# Antibody Fv designs against a DUF718 domain protein

The target is a DUF718 domain protein from Dikarya.

Target sequence: MWKPHAPPPTRVTKSPDPEPKRAVRRIAQIVKLKPEFVSKYKEVHAAVWPEVLEQIKACNIEDYSIFHDAGTGILFASFKYVGNDYTSDMERMRENPKVKEWWAMTDGFQESFVPGAHSSESGPPWWREVEEVFYLE

Starting Fv, numbered sequentially along each chain: VH: EVQLVESGGGLVQPGGSLRLSCAASGFTSDINEIHWVRQAPGKGLEWVASIYDDDRLISYADSVKGRFTISADTSKNTAYLQMNSLRAEDTAVYYCARLIISEETYWGQGTLVTVSS VL: DIQMTQSPSSLSASVGDRVTITCRASQSIFFLLAWYQQKPGKAPKLLIYSAKSLASGVPSRFSGSRSGTDFTLTISSLQPEDFATYYCQQDLTTPYTFGQGTKVEIK

Predicted structure:
């Protein structure tokens, strides 16, 4: 799991569409997965603690996926944020003891691309945010 | 229902070989993890080897490295443990297991390997 | 290799007693620890996974806890069917080492 940073800037990639039904922020992030922990990472994510899943939902995160590219070792995460106060929701997630325990484990499996990042719990974001360059509904 | 069934145990002289089989049934056709765990008579549990067939990640305990080979045939839903250069200290009940971090693990009944002159 | 030091090696207890078994990892394993029960002639049975989570069908008198690298299995009120040998196992990285076991015997 990661600490989301400031939301990405809005980007117009084609002619403006009609006004959307609700505000949705799409976020994509990357981190490196250590090769010796590939199997364990998949195993633990097949049985994520209910308390962690509940907190993710309570923090207004939807459509959460993590993809792994074995060739580069990169984990790609994407999700939709559908809440009203991203900073506040991410602070609530960081304060959850079960989330902290989960992150301590997953941080140990990963290497951050973000200079100065040491953990998901504090400091610079552990996962590096990447720019959305295309979206089709 | 999910089952694991070991076979291939028996009596063998030191330096001999045996091949253990672990047949899985009641699972989907996706074998993603099999472990071998052994227990010498009156002793504790010892992990021996594992295979993750999605990634073909294979690992062995130091005590068996170079002598034992774990493999899987996903078309038969079966894992194998080839045991070569057997020693008296390899005498144990050998279990195959699926040891997933979840509410359930699956273990076979065990198969006895006795290495004795 | 990660060593799992389990204590005590055996204990005697009466039905109704509170029983505590400990397991210490030689390095951080996060919460990746399981507790098993084994009766003679049978395969081990999972009691606790992820240090604190109760396995399917396991009575609520069993519980697990963690403080750093120290893990505890507690049986709040021992029942006749709980006389068995108990093992911890770390499942962070290979070799997936077990503790030496704790035999719980009737007093």
């Amino acid at each position: 799991m990661w600490k989301p940073h400031a939301p990405p800037p809005t980007r117009v990639t084609k002619s403006p569409d009609p006004e959307p039904k609700r505000a949705v922020r799409r976020i994509a992030q990357i981190v490196k997965l250590k090769p010796e922990f590939v199997s364990k990472y998949k195993e633990v994510h097949a049985a994520v603690w209910p308390e962690v899943l509940e907190q993710i939902k309570a923090c207004n995160i939807e459509d959460y996926s993590i993809f792994h590219d074995a060739g580069t070792g990169i984990l790609f995460a994407s999700f939709k944020y559908v809440g009203n106060d991203y900073t506040s929701d991410m602070e609530r997630m960081r304060e959850n003891p079960k989330v902290k325990e989960w992150w301590a484990m997953t941080d140990g499996f990963q290497e951050s691309f973000v200079p100065g990042a040491h953990s998901s719990e504090s400091g610079p974001p552990w996962w590096r945010e990447v720019e959305e360059v295309f979206y089709l509904e | 229902e999910v089952q694991l069934v070991e076979s291939g145990g028996g009596l063998v002289q030191p330096g001999g070989s045996l091949r253990l089989s672990c047949a899985a049934s009641g699972f989907t056709s996706d074998i993603n993890e099999i472990h071998w765990v052994r227990q010498a008579p009156g002793k504790g549990l010892e992990w021996v080897a594992s295979i993750y067939d999605d990634d073909r990640l294979i690992s062995y305990a130091d005590s068996v490295k170079g002598r034992f080979t774990i493999s899987a045939d996903t078309s038969k839903n079966t894992a194998y443990l080839q045991m070569n250069s057997l020693r008296a200290e390899d005498t144990a009940v050998y279990y195959c297991a699926r040891l997933i971090i979840s509410e359930e693990t699956y273990w076979g009944q065990g198969t006895l390997v006795t290495v004795s002159s | 290799d990660i060593q799992m030091t389990q204590s005590p090696s055996s204990l005697s207890a009466s039905v109704g007693d509170r029983v505590t078994i400990t397991c210490r990892a030689s390095q951080s394993i996060f919460f990746l620890l399981a507790w098993y029960q084994q009766k003679p002639g049978k395969a081990p049975k999972l009691l606790i996974y992820s240090a604190k989570s109760l396995a399917s069908g396991v009575p609520s008198r069993f519980s697990g806890s963690r403080s750093g690298t120290d893990f505890t299995l507690t049986i709040s009120s021992l029942q006749p069917e709980d006389f068995a040998t108990y093992y911890c196992q770390q499942d962070l990285t290979t070799p997936y080492t077990f503790g030496q076991g704790t035999k719980v015997e009737i007093k």

Everything said here about structure and binding comes from computational prediction, not measurement.

## 1. Light D91T

Light D91T, in CDR-L3, performs on par with the starting design in silico, so the start remains the incumbent. Aspartate and threonine both hydrogen-bond to target K40 through their backbone, which may explain why removing the charge matters so little.

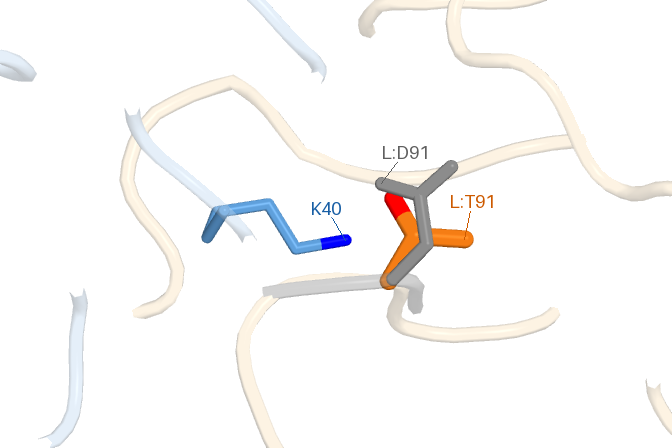
Light D91T beside target K40, with the old side chain gray, the new one orange and the target blue. These views use one predicted model apiece and draw its polar contacts as dashes; the text goes by what most predictions agree on, which may be fewer bonds.

## 2. Light F30E and L32Q

With light F30E and L32Q in CDR-L1, the variant underperforms by a wide margin in silico and is dropped. In the incumbent, light F30 rests against target A104 and M105, and light L32 also meets M105. The variant cannot be placed reliably on the target. Charged and polar groups probably suit this nonpolar helix face poorly, though neither edit is tested alone.

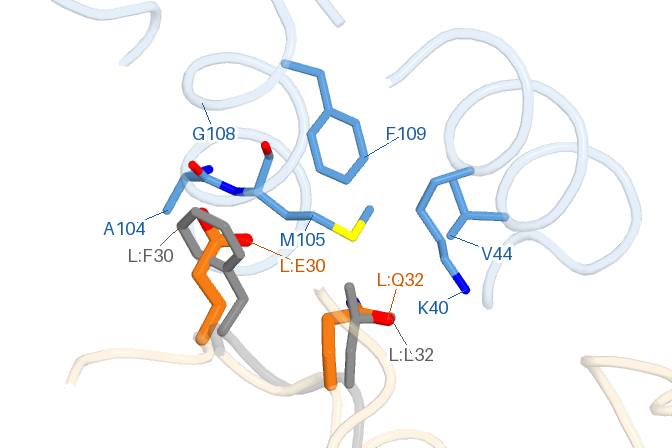
Light F30E and L32Q laid onto the incumbent's pose, near target A104, M105 and F109.

## 3. Heavy Y52N and light D91L

Heavy Y52N in CDR-H2, paired with light D91L, outperforms the incumbent in silico, and both edits carry forward. The tyrosine lies against target S39 and hydrogen-bonds to target E43; the smaller asparagine hydrogen-bonds to S39 instead. Heavy D55 also settles against S39 and bonds to its backbone, while light L91 keeps the backbone bond to target K40. A closer polar fit around S39 is plausible, but the leucine may contribute too.

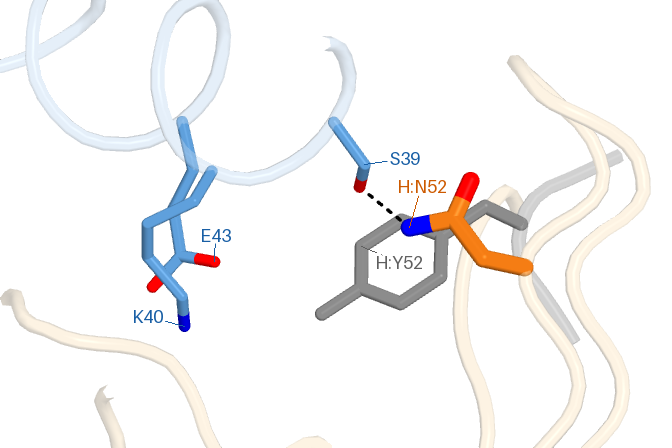
Heavy Y52N with target S39, K40 and E43.

## 4. Heavy I100K and I101R

The CDR-H3 edits heavy I100K and I101R together underperform in silico and are not kept. Both new residues touch target E43, yet neither forms a salt bridge with it. Heavy R101 retains the backbone bond to E43 but trades target V44 for A47, and light F31 loses contact with target E101. The variant may be giving up useful nonpolar contact without gaining a charge pair.

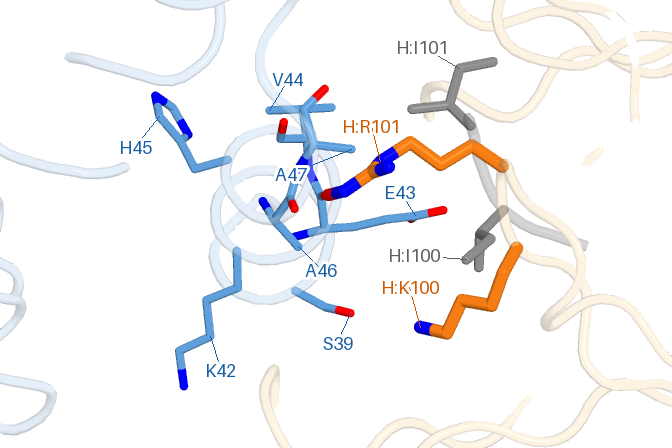
Heavy I100K and I101R near target E43, V44 and A47.

## 5. Light F30Y, F31W and Y96F

Light F30Y, F31W and Y96F leave performance essentially unchanged in silico, and the incumbent stays. Light Y30 keeps target A104 and M105. Light W31 retains target W49, E101, W102 and M105, adding V44 and a hydrogen bond to the E101 backbone. In CDR-L3, light F96 gives up a marginal contact with target K40. The patch seems to accept larger aromatics, but extra contacts bring no net gain here.

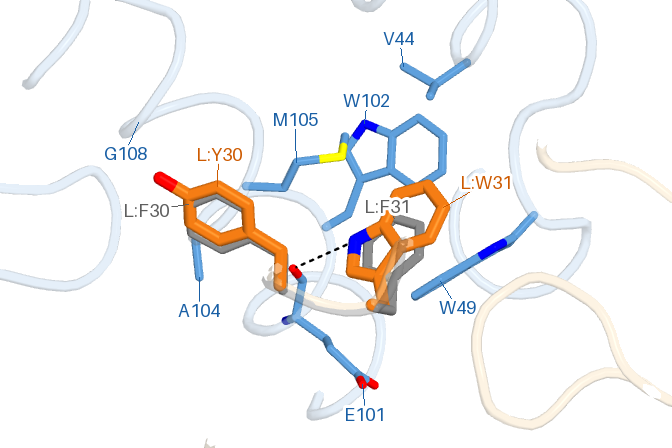
Light F30Y and F31W among target V44, W49, E101, W102, A104 and M105.

## 6. Heavy N52T and light L32V

Combining heavy N52T with light L32V gives a variant that underperforms sharply in silico, so both are discarded. Threonine only grazes target S39 where asparagine makes a hydrogen bond, and heavy D55 loses its packing and backbone bond there. Light V32 keeps target M105 but no longer reaches K40. Both replacements are short and branch near the backbone, so either may lack the necessary reach.

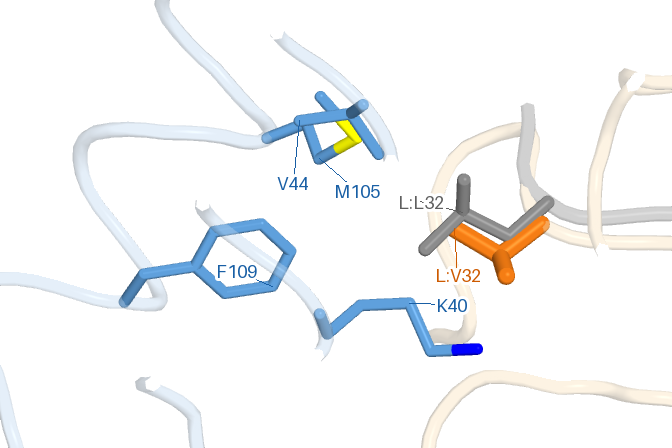
Light L32V with target K40, V44, M105 and F109.

## 7. Heavy I100Y, light F30L and light S50I

This variant, carrying heavy I100Y with light F30L and S50I, greatly underperforms in silico and is set aside. Heavy Y100 still meets target E43, and light I50 in CDR-L2 still meets target W49. Light L30, however, only brushes target A104, M105 and F109, and light F31 loses target W102 and M105. A loosened CDR-L1 is a likely cause, one that a new salt bridge from heavy D54 to target K42 does not offset.

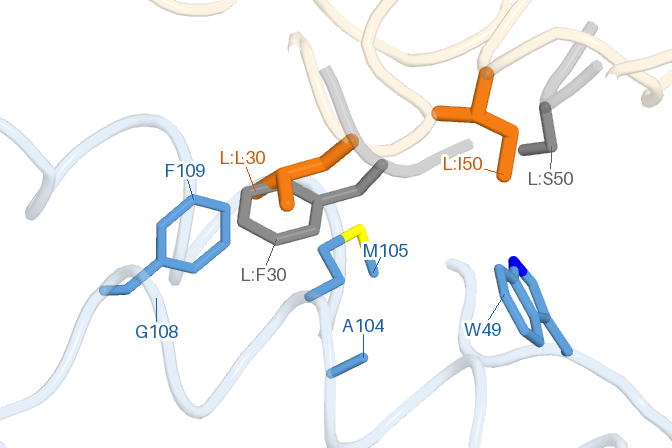
Light F30L and S50I near target W49, A104, M105 and F109.

## 8. Light F31Y

On its own, light F31Y outperforms the incumbent in silico and is adopted. Tyrosine keeps the ring against target W49, W102 and M105 but leaves E101, which also loses its salt bridge to light K52. Heavy D54 gains a salt bridge to target K42, and light T93 replaces light L92 against target F37. The gain belongs to this edit, although the contacts do not clearly explain it; the added hydroxyl has no evident partner.

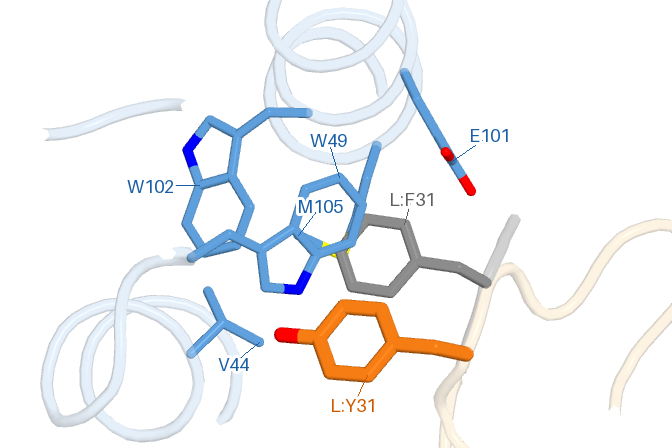
Light F31Y with target V44, W49, E101, W102 and M105.

## 9. Heavy D55Y, L57V and I100R

Heavy D55Y, L57V and I100R jointly outperform the incumbent in silico, and all carry forward. Heavy D55 touches target V38 and bonds to the S39 backbone; the tyrosine gives up that bond, spans V38, K42 and A70, and hydrogen-bonds to K42. Heavy V57 meets target E36 as leucine does. Heavy R100 adds a salt bridge to its contact with target E43, which lysine did not achieve in variant 4. Either the ring or the charge pair could account for the gain.

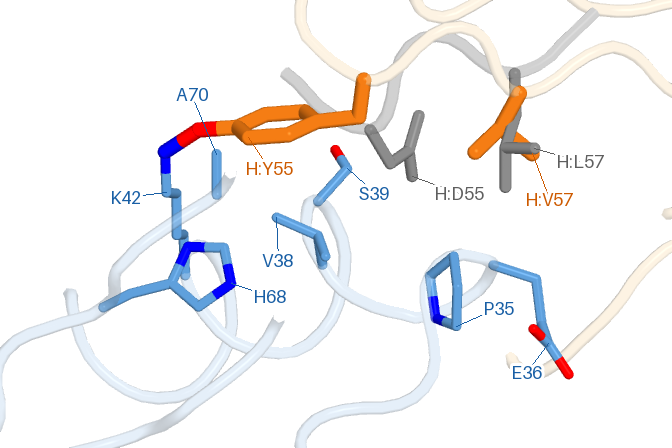
Heavy D55Y and L57V near target E36, V38, S39, K42 and A70.

## 10. Heavy V57N and light F30V

In silico, heavy V57N with light F30V roughly matches the incumbent, which is retained. Heavy N57 adds a hydrogen bond to the backbone of target E36. Light V30 keeps target M105 and exchanges A104 for W49 and E101, while light L32 loses M105. Heavy N52 and D53 gain contacts around target V38 and S39 as heavy E33 and Y55 lose some. These shifts may cancel, and light position 30 evidently does not require a ring.

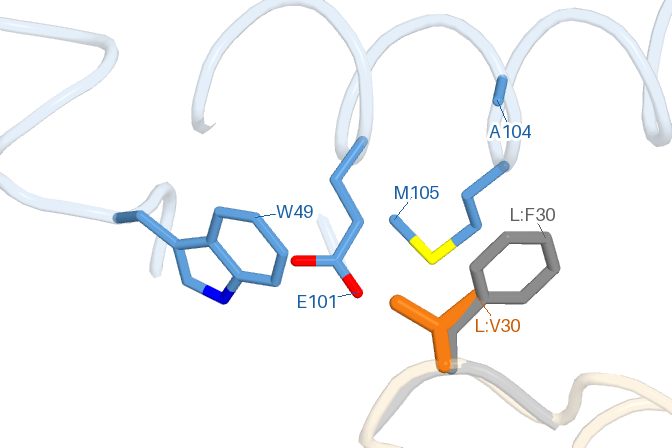
Light F30V with target W49, E101, A104 and M105.

## 11. Heavy R100I, light F30L and light L91I

Heavy R100I, light F30L and light L91I underperform severely in silico and are rejected. No dependable pose emerges, so the new contacts are unknown. The edits remove the arginine that pairs with target E43, replace the ring against target A104 and M105, and alter the residue bonded to target K40. Light F30L also appears in variant 7, which makes it suspect, but it is never isolated.

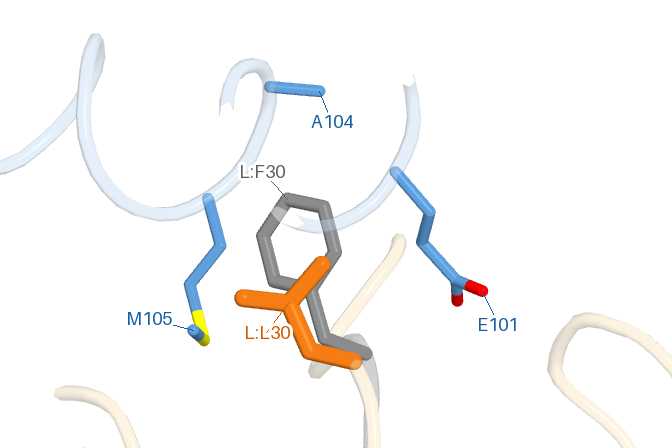
Light F30L laid onto the incumbent's pose, near target E101, A104 and M105.

## 12. Heavy Y55L

The single edit heavy Y55L ties with the incumbent in silico, so tyrosine stays. Leucine makes no lasting target contact, giving up V38, K42 and A70, while heavy N52 moves against target S39 and heavy D53 against V38. The ring thus appears dispensable, perhaps because its neighbors compensate. This hints that the gain in variant 9 comes from heavy R100, heavy V57 or simply the removal of the aspartate.

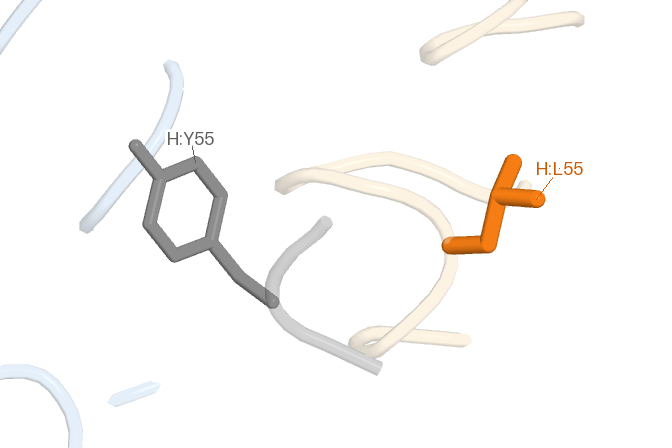
Heavy Y55L with the old binder laid onto the new pose and no target residue close enough to be drawn.

## 13. Heavy I101L, light F30Y and light Y31Q

With heavy I101L, light F30Y and light Y31Q, the design underperforms markedly in silico, and the incumbent stands. Heavy L101 keeps its backbone bond to target E43 but shifts from V44 to K40. Light Y30 preserves the contacts of phenylalanine, as in variant 5. Light Q31 reaches only target W49, losing W102 and M105. The missing ring is a plausible cause, as is the lost V44 contact.

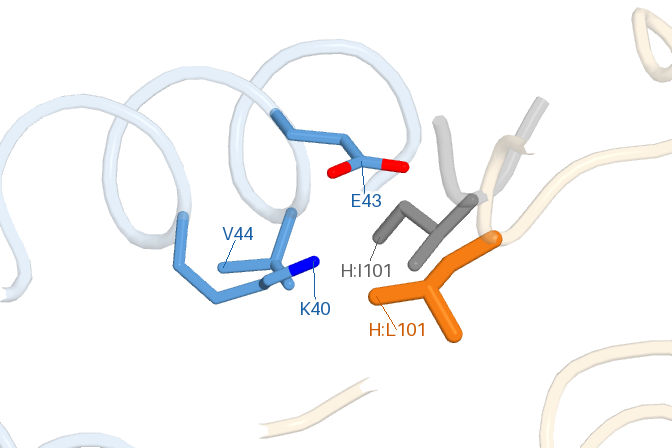
Heavy I101L with target K40, E43 and V44.

## 14. Light Y31H, L32F and Y96G

Light Y31H, L32F and Y96G heavily underperform in silico and go no further. The smaller, more polar histidine keeps target M105 but loses W49 and W102. Light F32 spreads from target M105 onto K40, V44 and F109, while heavy I101 loses V44, possibly through crowding. Glycine removes a faint contact with target K40 and may loosen CDR-L3. Any of these changes could contribute.

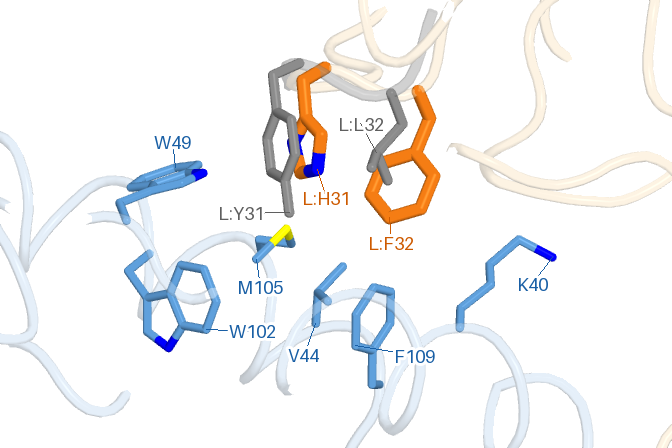
Light Y31H and L32F among target K40, V44, W49, W102, M105 and F109.

## 15. Light S53N and T93S

Light S53N and T93S make no appreciable difference in silico and are not adopted. Neither residue at light position 53, in CDR-L2, holds a contact with the target. Light S93 meets target F37 as threonine does, suggesting that the methyl group is unnecessary.

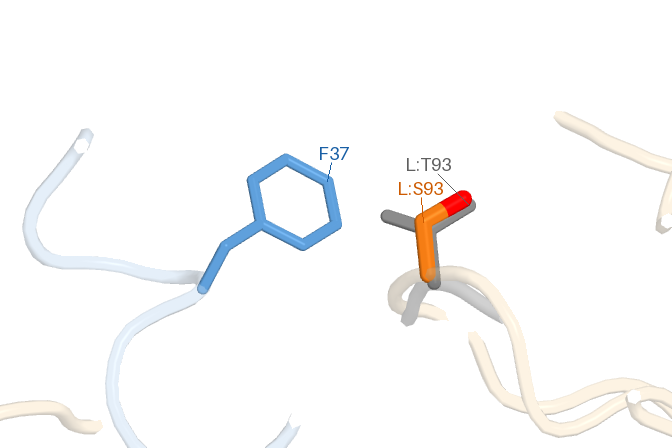
Light T93S beside target F37.

## The final design

Variant 9 is the best overall and outperforms the start by a wide margin in silico, with a confidently predicted interface. It carries heavy Y52N, D55Y, L57V and I100R, with light F31Y and D91L.

Final sequence: VH: EVQLVESGGGLVQPGGSLRLSCAASGFTSDINEIHWVRQAPGKGLEWVASINDDYRVISYADSVKGRFTISADTSKNTAYLQMNSLRAEDTAVYYCARLRISEETYWGQGTLVTVSS VL: DIQMTQSPSSLSASVGDRVTITCRASQSIFYLLAWYQQKPGKAPKLLIYSAKSLASGVPSRFSGSRSGTDFTLTISSLQPEDFATYYCQQLLTTPYTFGQGTKVEIK

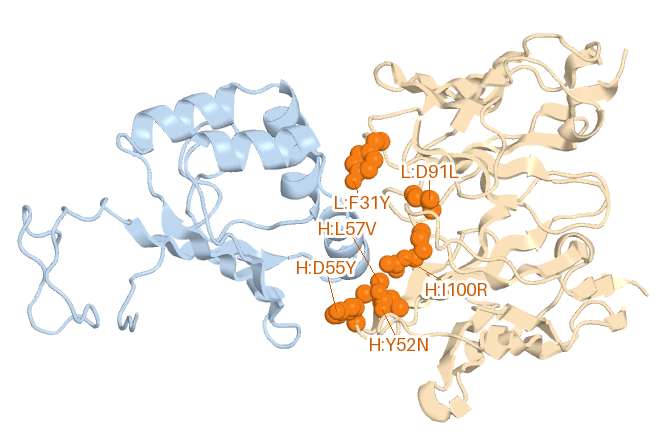
The final complex, with the target pale blue, the binder pale orange and side chains that differ from the start as orange spheres.

## What this target wants from a binder

The predictions favor nonpolar CDR-L1 side chains over target W49, W102, A104 and M105. Tyrosine at light 31 has the clearest support, being the only edit that improves a design alone. Light 32 is best left as leucine, while light 30 accepts phenylalanine and, alongside other edits, tyrosine or valine.

Along the target helix from V38 to V44, the models favor asparagine at heavy 52 to hydrogen-bond to S39, arginine at heavy 100 to pair with E43, and isoleucine at heavy 101 to cover V44 while its backbone bonds to E43. The light 91 backbone holds target K40, light L92 and T93 meet target F109 and F37, and framework light R66 pairs with target E101. Heavy 55 and 57 and light 53 and 93 appear more forgiving.

The predictions argue against charged or strongly polar replacements at light 30 to 32, leucine at light 30, short branched residues at heavy 52 and light 32, and changes that pull heavy 101 off target V44. Each warning comes from combined edits, so none is established individually. Broader contact alone does not ensure better predicted binding.